Designing an antibody against a Nif11 domain/cupin domain protein

This site on a Nif11 domain/cupin domain protein poses a mixed chemical problem: acidic loops lie beside arginines and exposed aromatic rings, so a binder must negotiate both charges and greasy surface. Every structure and binding effect here is a computational prediction, not a measurement.

Target sequence: MDKLYNIFKNIRFSSEDEIEEKIYEDDGIKVIRTMSLDQVTGFYDQDELEIVFLLKGKAQIEYEDGRRLDLGEGDSLVIRPHEIHRVSWQEEAVWLCIFRK

Starting antibody Fv: VH: EVQLQESGPSLVKPSQTLSLTCSVTGDSVTNIDVSWIRKFPGNKLEYMGYILYRGKTKYHPSLKSRISITRDTSKNQHYLQLSSVTTEDTATYYCANFTLSYWGEGTLVTVSA VL: DIVLTQSPATLSVTPGDSVSLSCRASQSIRRYLHWYQQKSHESPRLLIKYASRLDSGIPSRFSGSGSGTDFTLSINSVETEDFGMYFCQQSLELLYTFGGGTKLEIK

Structure prediction before any mutation:
């Protein structure tokens, strides 16, 4: 049975860790909501193509070459496989993240 | 290219506050996130914490009650303060960028009566 | 906390020997493992990123391998300037942690 999910309901933040909720997953795709108070990530090197949507808050993505990209509400970005990146800062960010396996 | 240089007193007495400055220079002086690392006698490295260019910090849990990392963006300087030092805080202190790909030269701080 | 255990603690070799240094993580860190060299009176120098990528300007006699929990730094035909300390560092989790180091010394 499918359950209705509202990506804007039950938003919460933790000072210790980002909060991640799985919306859907099968052999081909994974869809998650990430809620981040202000966490910085390390640089990721991932196998999956990722499509991110910043639905609330503000954030910055930094690439390995030092390029920095500011995101506001409604912005989306495609992160290619092995495109090394991090979240260099964020403010009460609500993300929709889609991974293609 | 970014260059980092630590400075401050080489000798600090127990119970005092250790204060160090990291000066950032380079071809492109941009907003930089800075890490502080120390190396103890015996070659043990400890990541002390970081400060983002927007001011957010994160500290090693064992240091959280004693450490303060700050910056002055107008001077391109970053500061480390460590209060209530003991002889166990004797170490070489480094500043580095966030990825630890650029390190300062390091400065030895001895805590001794 | 992610603990990195390096072995051996000391490795005595003659220039021209080929050597391997080990770093083991207490949990999988995938490929988020980096290697540093530190010579006497110098700052750490980044050698290898993400387990196997040479940093710019690093000689090709250095190489890295491994993923998950077991990682190796290899030096093919050690040169006299290679003697010193070697550290591994994980970047999967903040705050970063370091291995205890391996001293490479002349035999």
């Amino acid at each position: 049975m499918d359950k209705l999910y509202n990506i804007f309901k039950n938003i919460r933040f933790s000072s210790e860790d980002e909060i991640e909720e799985k919306i859907y997953e099968d052999d081909g795709i994974k869809v998650i909501r990430t809620m981040s108070l202000d966490q910085v990530t390390g640089f990721y090197d991932q196998d999956e193509l990722e499509i991110v949507f910043l639905l609330k808050g503000k954030a910055q993505i930094e690439y390995e070459d030092g390029r920095r990209l500011d995101l506001g509400e409604g912005d989306s970005l495609v992160i290619r496989p092995h495109e090394i990146h991090r979240v260099s800062w964020q403010e009460e960010a609500v993300w929709l993240c889609i991974f293609r396996k | 290219e970014v260059q980092l240089q630590e400075s401050g007193p080489s000798l600090v007495k127990p119970s005092q506050t250790l204060s160090l400055t990291c000066s950032v220079t380079g071809d492109s002086v941009t907003n930089i996130d800075v890490s502080w690392i120390r190396k103890f006698p015996g070659n043990k490295l400890e990541y002390m914490g970081y400060i983002l260019y927007r001011g957010k910090t994160k500290y090693h849990p064992s240091l959280k009650s004693r450490i303060s990392i700050t910056r002055d963006t107008s001077k391109n300087q970053h500061y480390l303060q460590l209060s209530s030092v003991t002889t166990e805080d004797t170490a070489t202190y480094y500043c580095a960028n966030f990825t630890l790909s650029y390190w300062g030269e390091g400065t030895l701080v001895t805590v001794s009566a | 906390d992610i603990v990195l255990t390096q072995s051996p603690a000391t490795l005595s070799v003659t220039p021209g020997d080929s050597v391997s240094l080990s770093c083991r993580a207490s949990q999988s860190i995938r490929r988020y493992l980096h290697w540093y060299q530190q010579k006497s009176h110098e700052s750490p120098r980044l050698l290898i990123k993400y387990a196997s990528r040479l940093d710019s300007g690093i000689p090709s006699r250095f190489s890295g391998s491994g993923s998950g929990t077991d990682f190796t730094l290899s030096i093919n035909s050690v040169e006299t300037e290679d003697f010193g300390m070697y550290f591994c560092q994980q970047s999967l989790e903040l705050l970063y942690t370091f291995g205890g180091g391996t001293k490479l010394e002349i035999k």

Numbering runs sequentially along each chain. Binder residues are labelled heavy or light. Each design is built from and compared with the reference, the best design so far.

1. Q: Is the antibody predicted to bind worse after Y to N at light position 32?

A: No, it is predicted to bind better and becomes the reference. This CDR-L1 tyrosine rests against target Y44 and hydrogen-bonds to the target D45 backbone. Asparagine keeps that bond and settles against D45. Light L92 now reaches target Y44 and light R30 pairs with target E48, perhaps outweighing lost contacts from heavy D33 to target R68 and heavy Y53 to target W89.

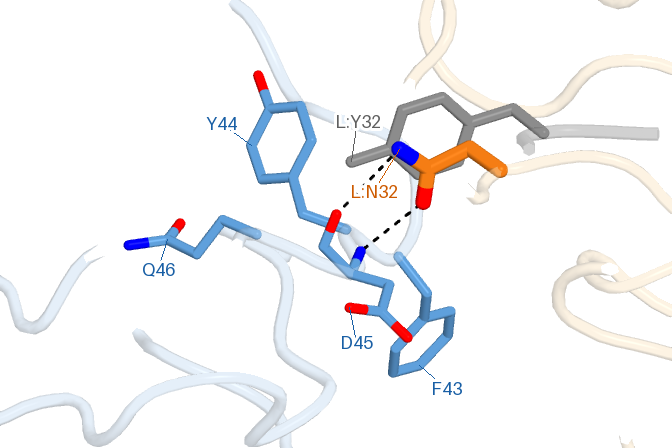
Light Y to N at position 32 near target Y44 and D45, with the old side chain gray, the new one orange and target residues blue. These views use one predicted model apiece and draw its polar contacts as dashes; the text counts only contacts that most of the models share.

2. Q: Is predicted binding gained or reduced with R to Y at light position 31?

A: Reduced. This CDR-L1 arginine lies against target D45 and hydrogen-bonds to target H82. Tyrosine keeps D45 and bonds to target D47, but gives up H82. Losing that bond and a positive charge beside an acidic loop may explain the cost.

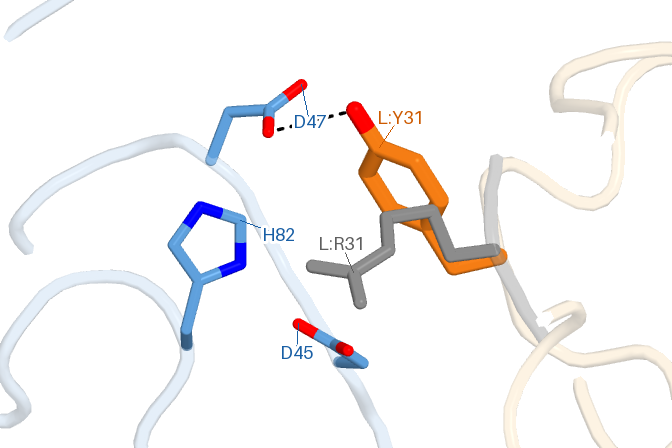
Light R to Y at position 31 near target D45, D47 and H82.

3. Q: Do D to L at heavy position 33 and R to H at light position 31 increase modelled binding, decrease it, or leave it unchanged?

A: They decrease it sharply. In the reference, heavy D33 in CDR-H1 forms a salt bridge with target R86, and light R31 holds target D45 and H82. The variant cannot be placed reliably, so its contacts are unknown and neither substitution can be singled out.

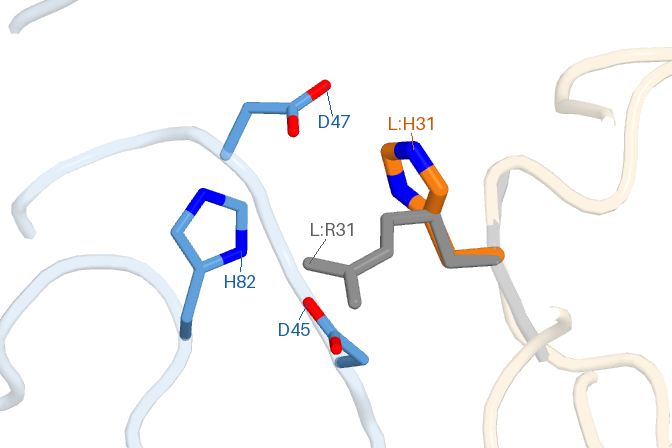
Light R to H at position 31, laid onto the reference's pose near target D45, D47 and H82.

4. Q: For predicted affinity, are R to V at heavy position 54 and R to Y at light position 53 together enhancing, neutral, or detrimental?

A: Strongly detrimental. Heavy R54 in CDR-H2 leans on target W89 and pairs with target E91, while light R53 in CDR-L2 pairs with target E64. Neither replacement can form a salt bridge, a plausible cause, but no trustworthy pose is available to check.

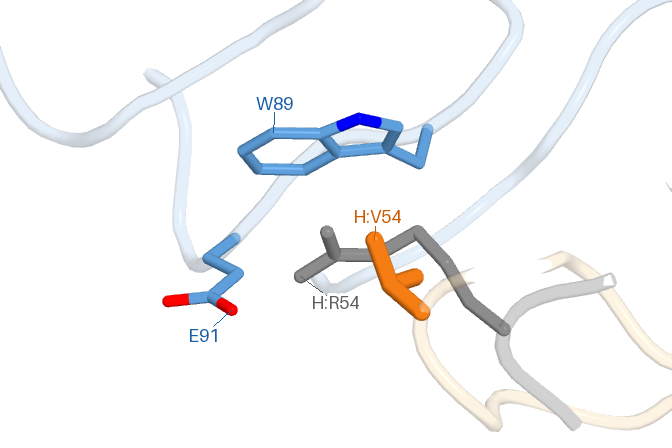
Heavy R to V at position 54 near target W89 and E91.

5. Q: Is the antibody expected to bind worse after L to G at light position 92?

A: No, it is expected to bind better, and this becomes the reference. The CDR-L3 leucine rests on target Y44, which glycine only grazes. Light R31 gains close contact with target H82, so removing bulk may let the neighbouring loop seat better.

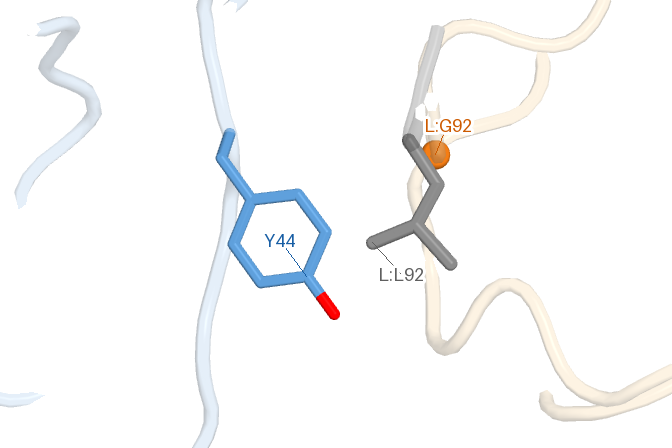
Light L to G at position 92 near target Y44.

6. Q: Is computed binding gained or reduced with S to Q at light position 91 and L to R at light position 94?

A: Reduced. Either residue at light position 91 merely brushes target F43 and Y44. Light L94 in CDR-L3 covers target V40, T41 and G42, whereas arginine finds no lasting partner. Light R31 also trades snug contacts for salt bridges with target D45 and D47. The lost nonpolar cover is a likely cause, though it is not tested alone.

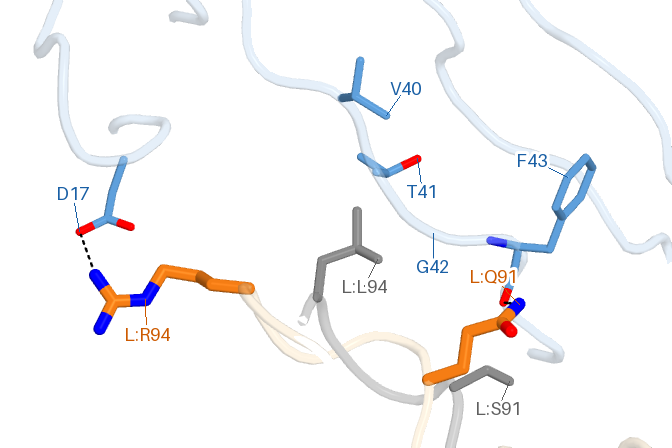
Light S to Q at position 91 and L to R at position 94 near target V40, T41, G42 and F43.

7. Q: Is predicted binding increased, decreased, or unchanged by F to I at heavy position 98?

A: Essentially unchanged, so phenylalanine stays. Its ring in CDR-H3 lies against target G42 and R86. Isoleucine hardly reaches R86, and light L94 slips off target V40, suggesting that these contacts contribute little.

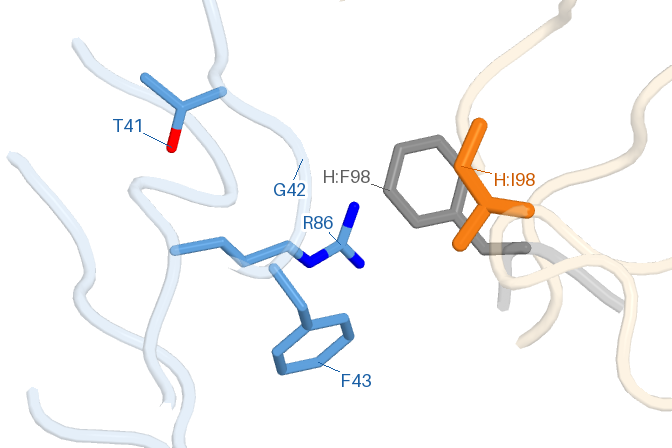
Heavy F to I at position 98 near target G42, F43 and R86.

8. Q: Is F to L at heavy position 98 enhancing, neutral, or detrimental for modelled affinity?

A: Roughly neutral, and the reference stands. Leucine keeps contact with target R86 but not G42, and light L94 again leaves target V40. An aromatic ring appears optional here.

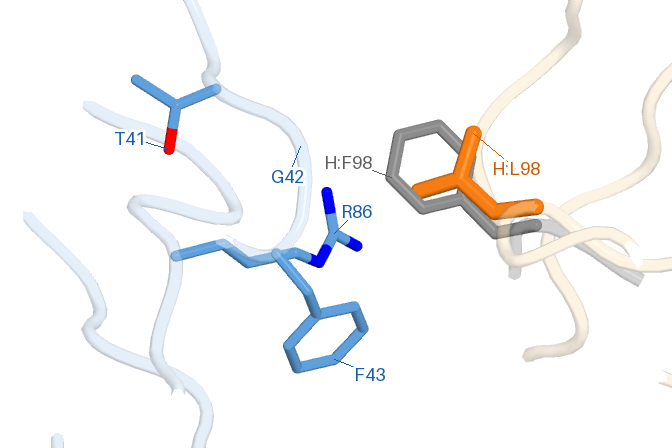
Heavy F to L at position 98 near target G42, F43 and R86.

9. Q: Is the antibody a worse predicted binder after R to Y at heavy position 54?

A: No, it is predicted to bind better and becomes the reference. Tyrosine gives up the salt bridge to target E91, but lies against target W89 and S88 and hydrogen-bonds to the S88 backbone. Heavy K56 adds contacts with target V40 and the D38 backbone. A flat ring with a hydroxyl seems to suit this strand better than a charge.

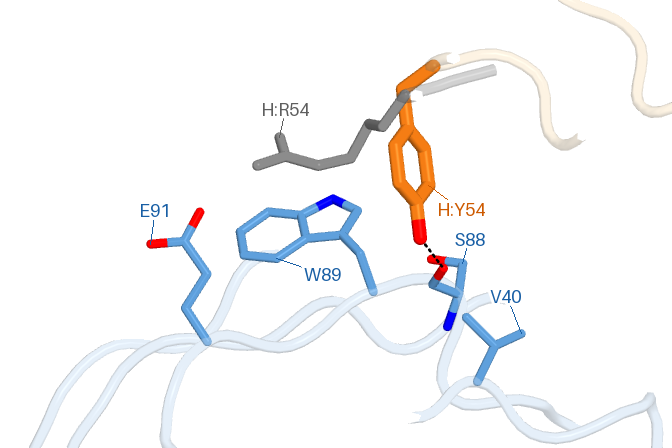
Heavy R to Y at position 54 near target S88, W89 and E91.

10. Q: Is expected binding gained or reduced with R to I at light position 31 and G to A at light position 92?

A: Reduced. Isoleucine still meets target D45 but loses H82. Alanine, like glycine, only skims target Y44, although light R30 gains a hydrogen bond there. The lost H82 contacts echo design 2, but the two substitutions cannot be separated.

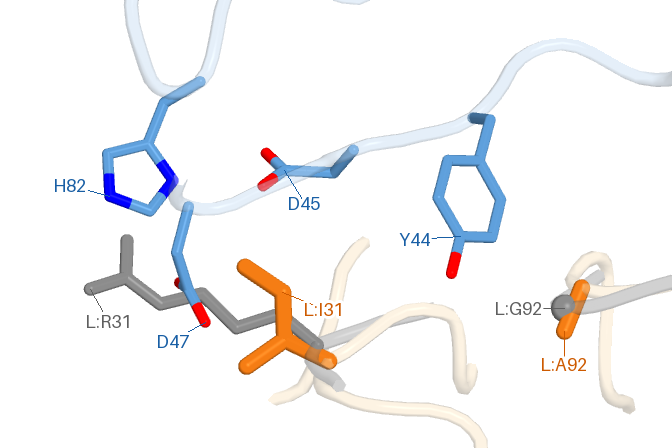
Light R to I at position 31 and G to A at position 92 near target Y44, D45 and H82.

11. Q: Is computed binding increased, decreased, or unchanged by R to Y at light position 53?

A: Decreased. The salt bridge to target E64 disappears, and tyrosine finds no stable contact. Light K49 takes over E64, apparently without compensating, and light R31 lifts off target D45. This substitution may therefore account for part of the loss in design 4.

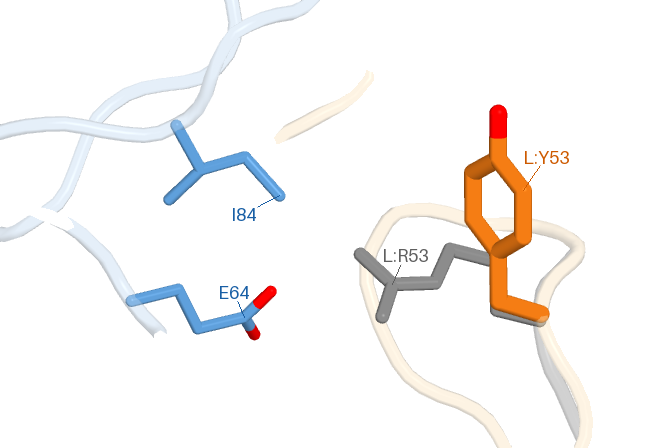
Light R to Y at position 53 near target E64 and I84.

12. Q: Is D to Y at heavy position 33 enhancing, neutral, or detrimental for predicted affinity?

A: Strongly detrimental. Tyrosine touches and hydrogen-bonds to target R86 but cannot pair with its charge. Heavy Y53 also loses target Q60 and R68, and heavy Y54 loosens from target S88, suggesting that the bulky ring displaces CDR-H2.

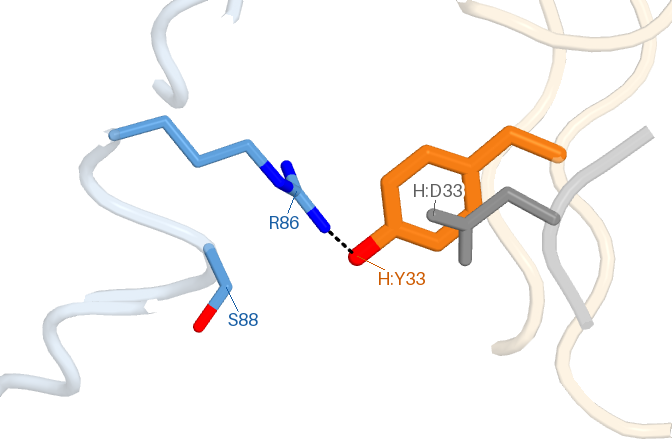
Heavy D to Y at position 33 near target R86 and S88.

13. Q: Is the antibody modelled as a worse binder after R to N at light position 31?

A: Yes, it is predicted to bind far worse. Asparagine scarcely reaches target D45 and loses H82, while light R30 loses a salt bridge to target D47 and heavy Y54 loosens from target S88. Polarity alone seems no replacement for arginine's reach and charge.

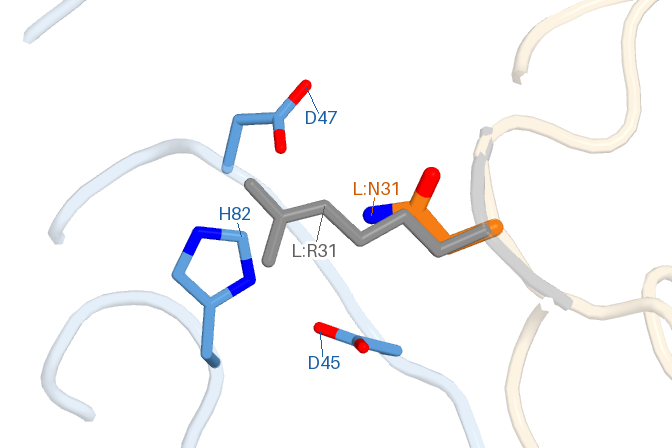
Light R to N at position 31 near target D45, D47 and H82.

14. Q: Is predicted binding gained or reduced with D to E at heavy position 33 and Y to F at light position 50?

A: Gained, and both substitutions enter the reference. Glutamate preserves the salt bridge to target R86. Phenylalanine in CDR-L2 keeps target D45 and I84 and adds target F43, which heavy F98 releases. A longer acid or a more nonpolar ring could be responsible, since neither is tested alone.

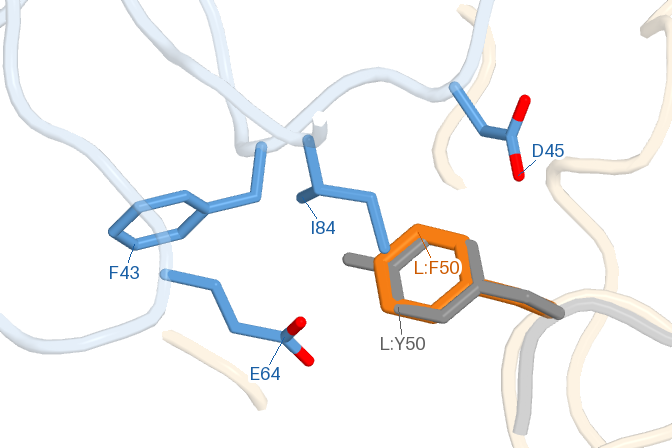
Light Y to F at position 50 near target F43, D45 and I84.

15. Q: Is modelled binding increased, decreased, or unchanged by R to K at light position 30?

A: About unchanged, so arginine stays. Lysine keeps this CDR-L1 salt bridge to target E48 and also leans on target Y44. Either positive side chain appears to serve.

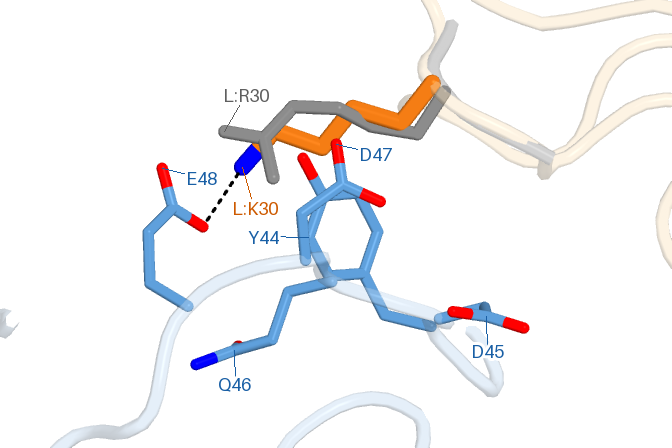
Light R to K at position 30 near target Y44 and E48.

16. Q: For expected affinity, are R to Y at light position 31 and L to T at light position 94 together enhancing, neutral, or detrimental?

A: Strongly detrimental. Tyrosine again exchanges target H82 for D47, and threonine keeps target V40 and T41 but loses G42. Light R53 shifts from target E64 to D45 and H82, and light N32 loosens from D45. The drop exceeds that in design 2, but the reference differs, so threonine's share is uncertain.

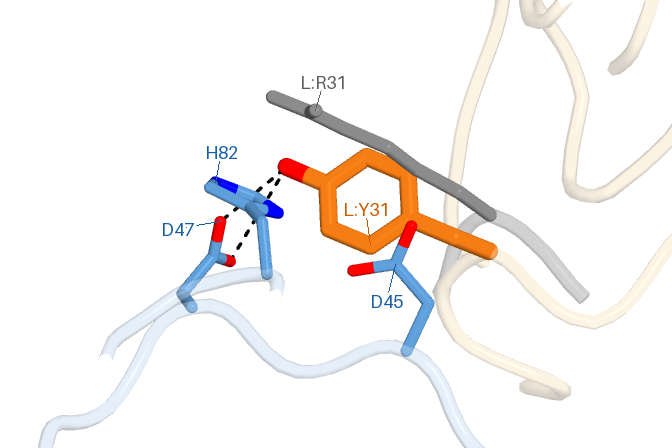
Light R to Y at position 31 near target D45, D47 and H82.

Design 14 is the best overall, with a confidently modelled interface and far better predicted binding than the start. It carries heavy E33 and Y54 and light N32, F50 and G92.

Final sequence: VH: EVQLQESGPSLVKPSQTLSLTCSVTGDSVTNIEVSWIRKFPGNKLEYMGYILYYGKTKYHPSLKSRISITRDTSKNQHYLQLSSVTTEDTATYYCANFTLSYWGEGTLVTVSA VL: DIVLTQSPATLSVTPGDSVSLSCRASQSIRRNLHWYQQKSHESPRLLIKFASRLDSGIPSRFSGSGSGTDFTLSINSVETEDFGMYFCQQSGELLYTFGGGTKLEIK

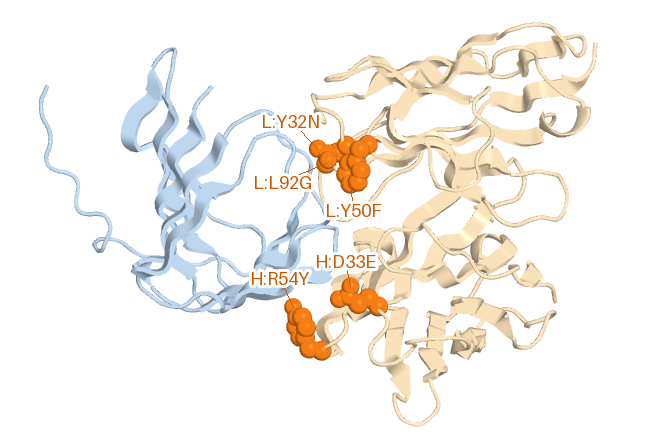
The final complex, with the target pale blue, the binder pale orange and side chains that differ from the start as orange spheres.

The predictions favor specific charge partners: an acid at heavy 33 for target R86, and arginine at light 31 for target D45 and H82 and at light 53 for target E64. Either arginine or lysine at light 30 serves target E48.

They also favor tyrosine at heavy 54 against target S88 and W89, asparagine at light 32 on the target D45 backbone, and glycine over leucine at light 92. Leucine at light 94 over target V40 to G42 and phenylalanine at light 50 against target F43 and I84 appear suitable, though the evidence comes from paired substitutions. Heavy 98 tolerates phenylalanine, leucine or isoleucine. The clearest predicted liabilities are replacing light R31 and putting tyrosine in place of the charge at heavy 33 or light 53.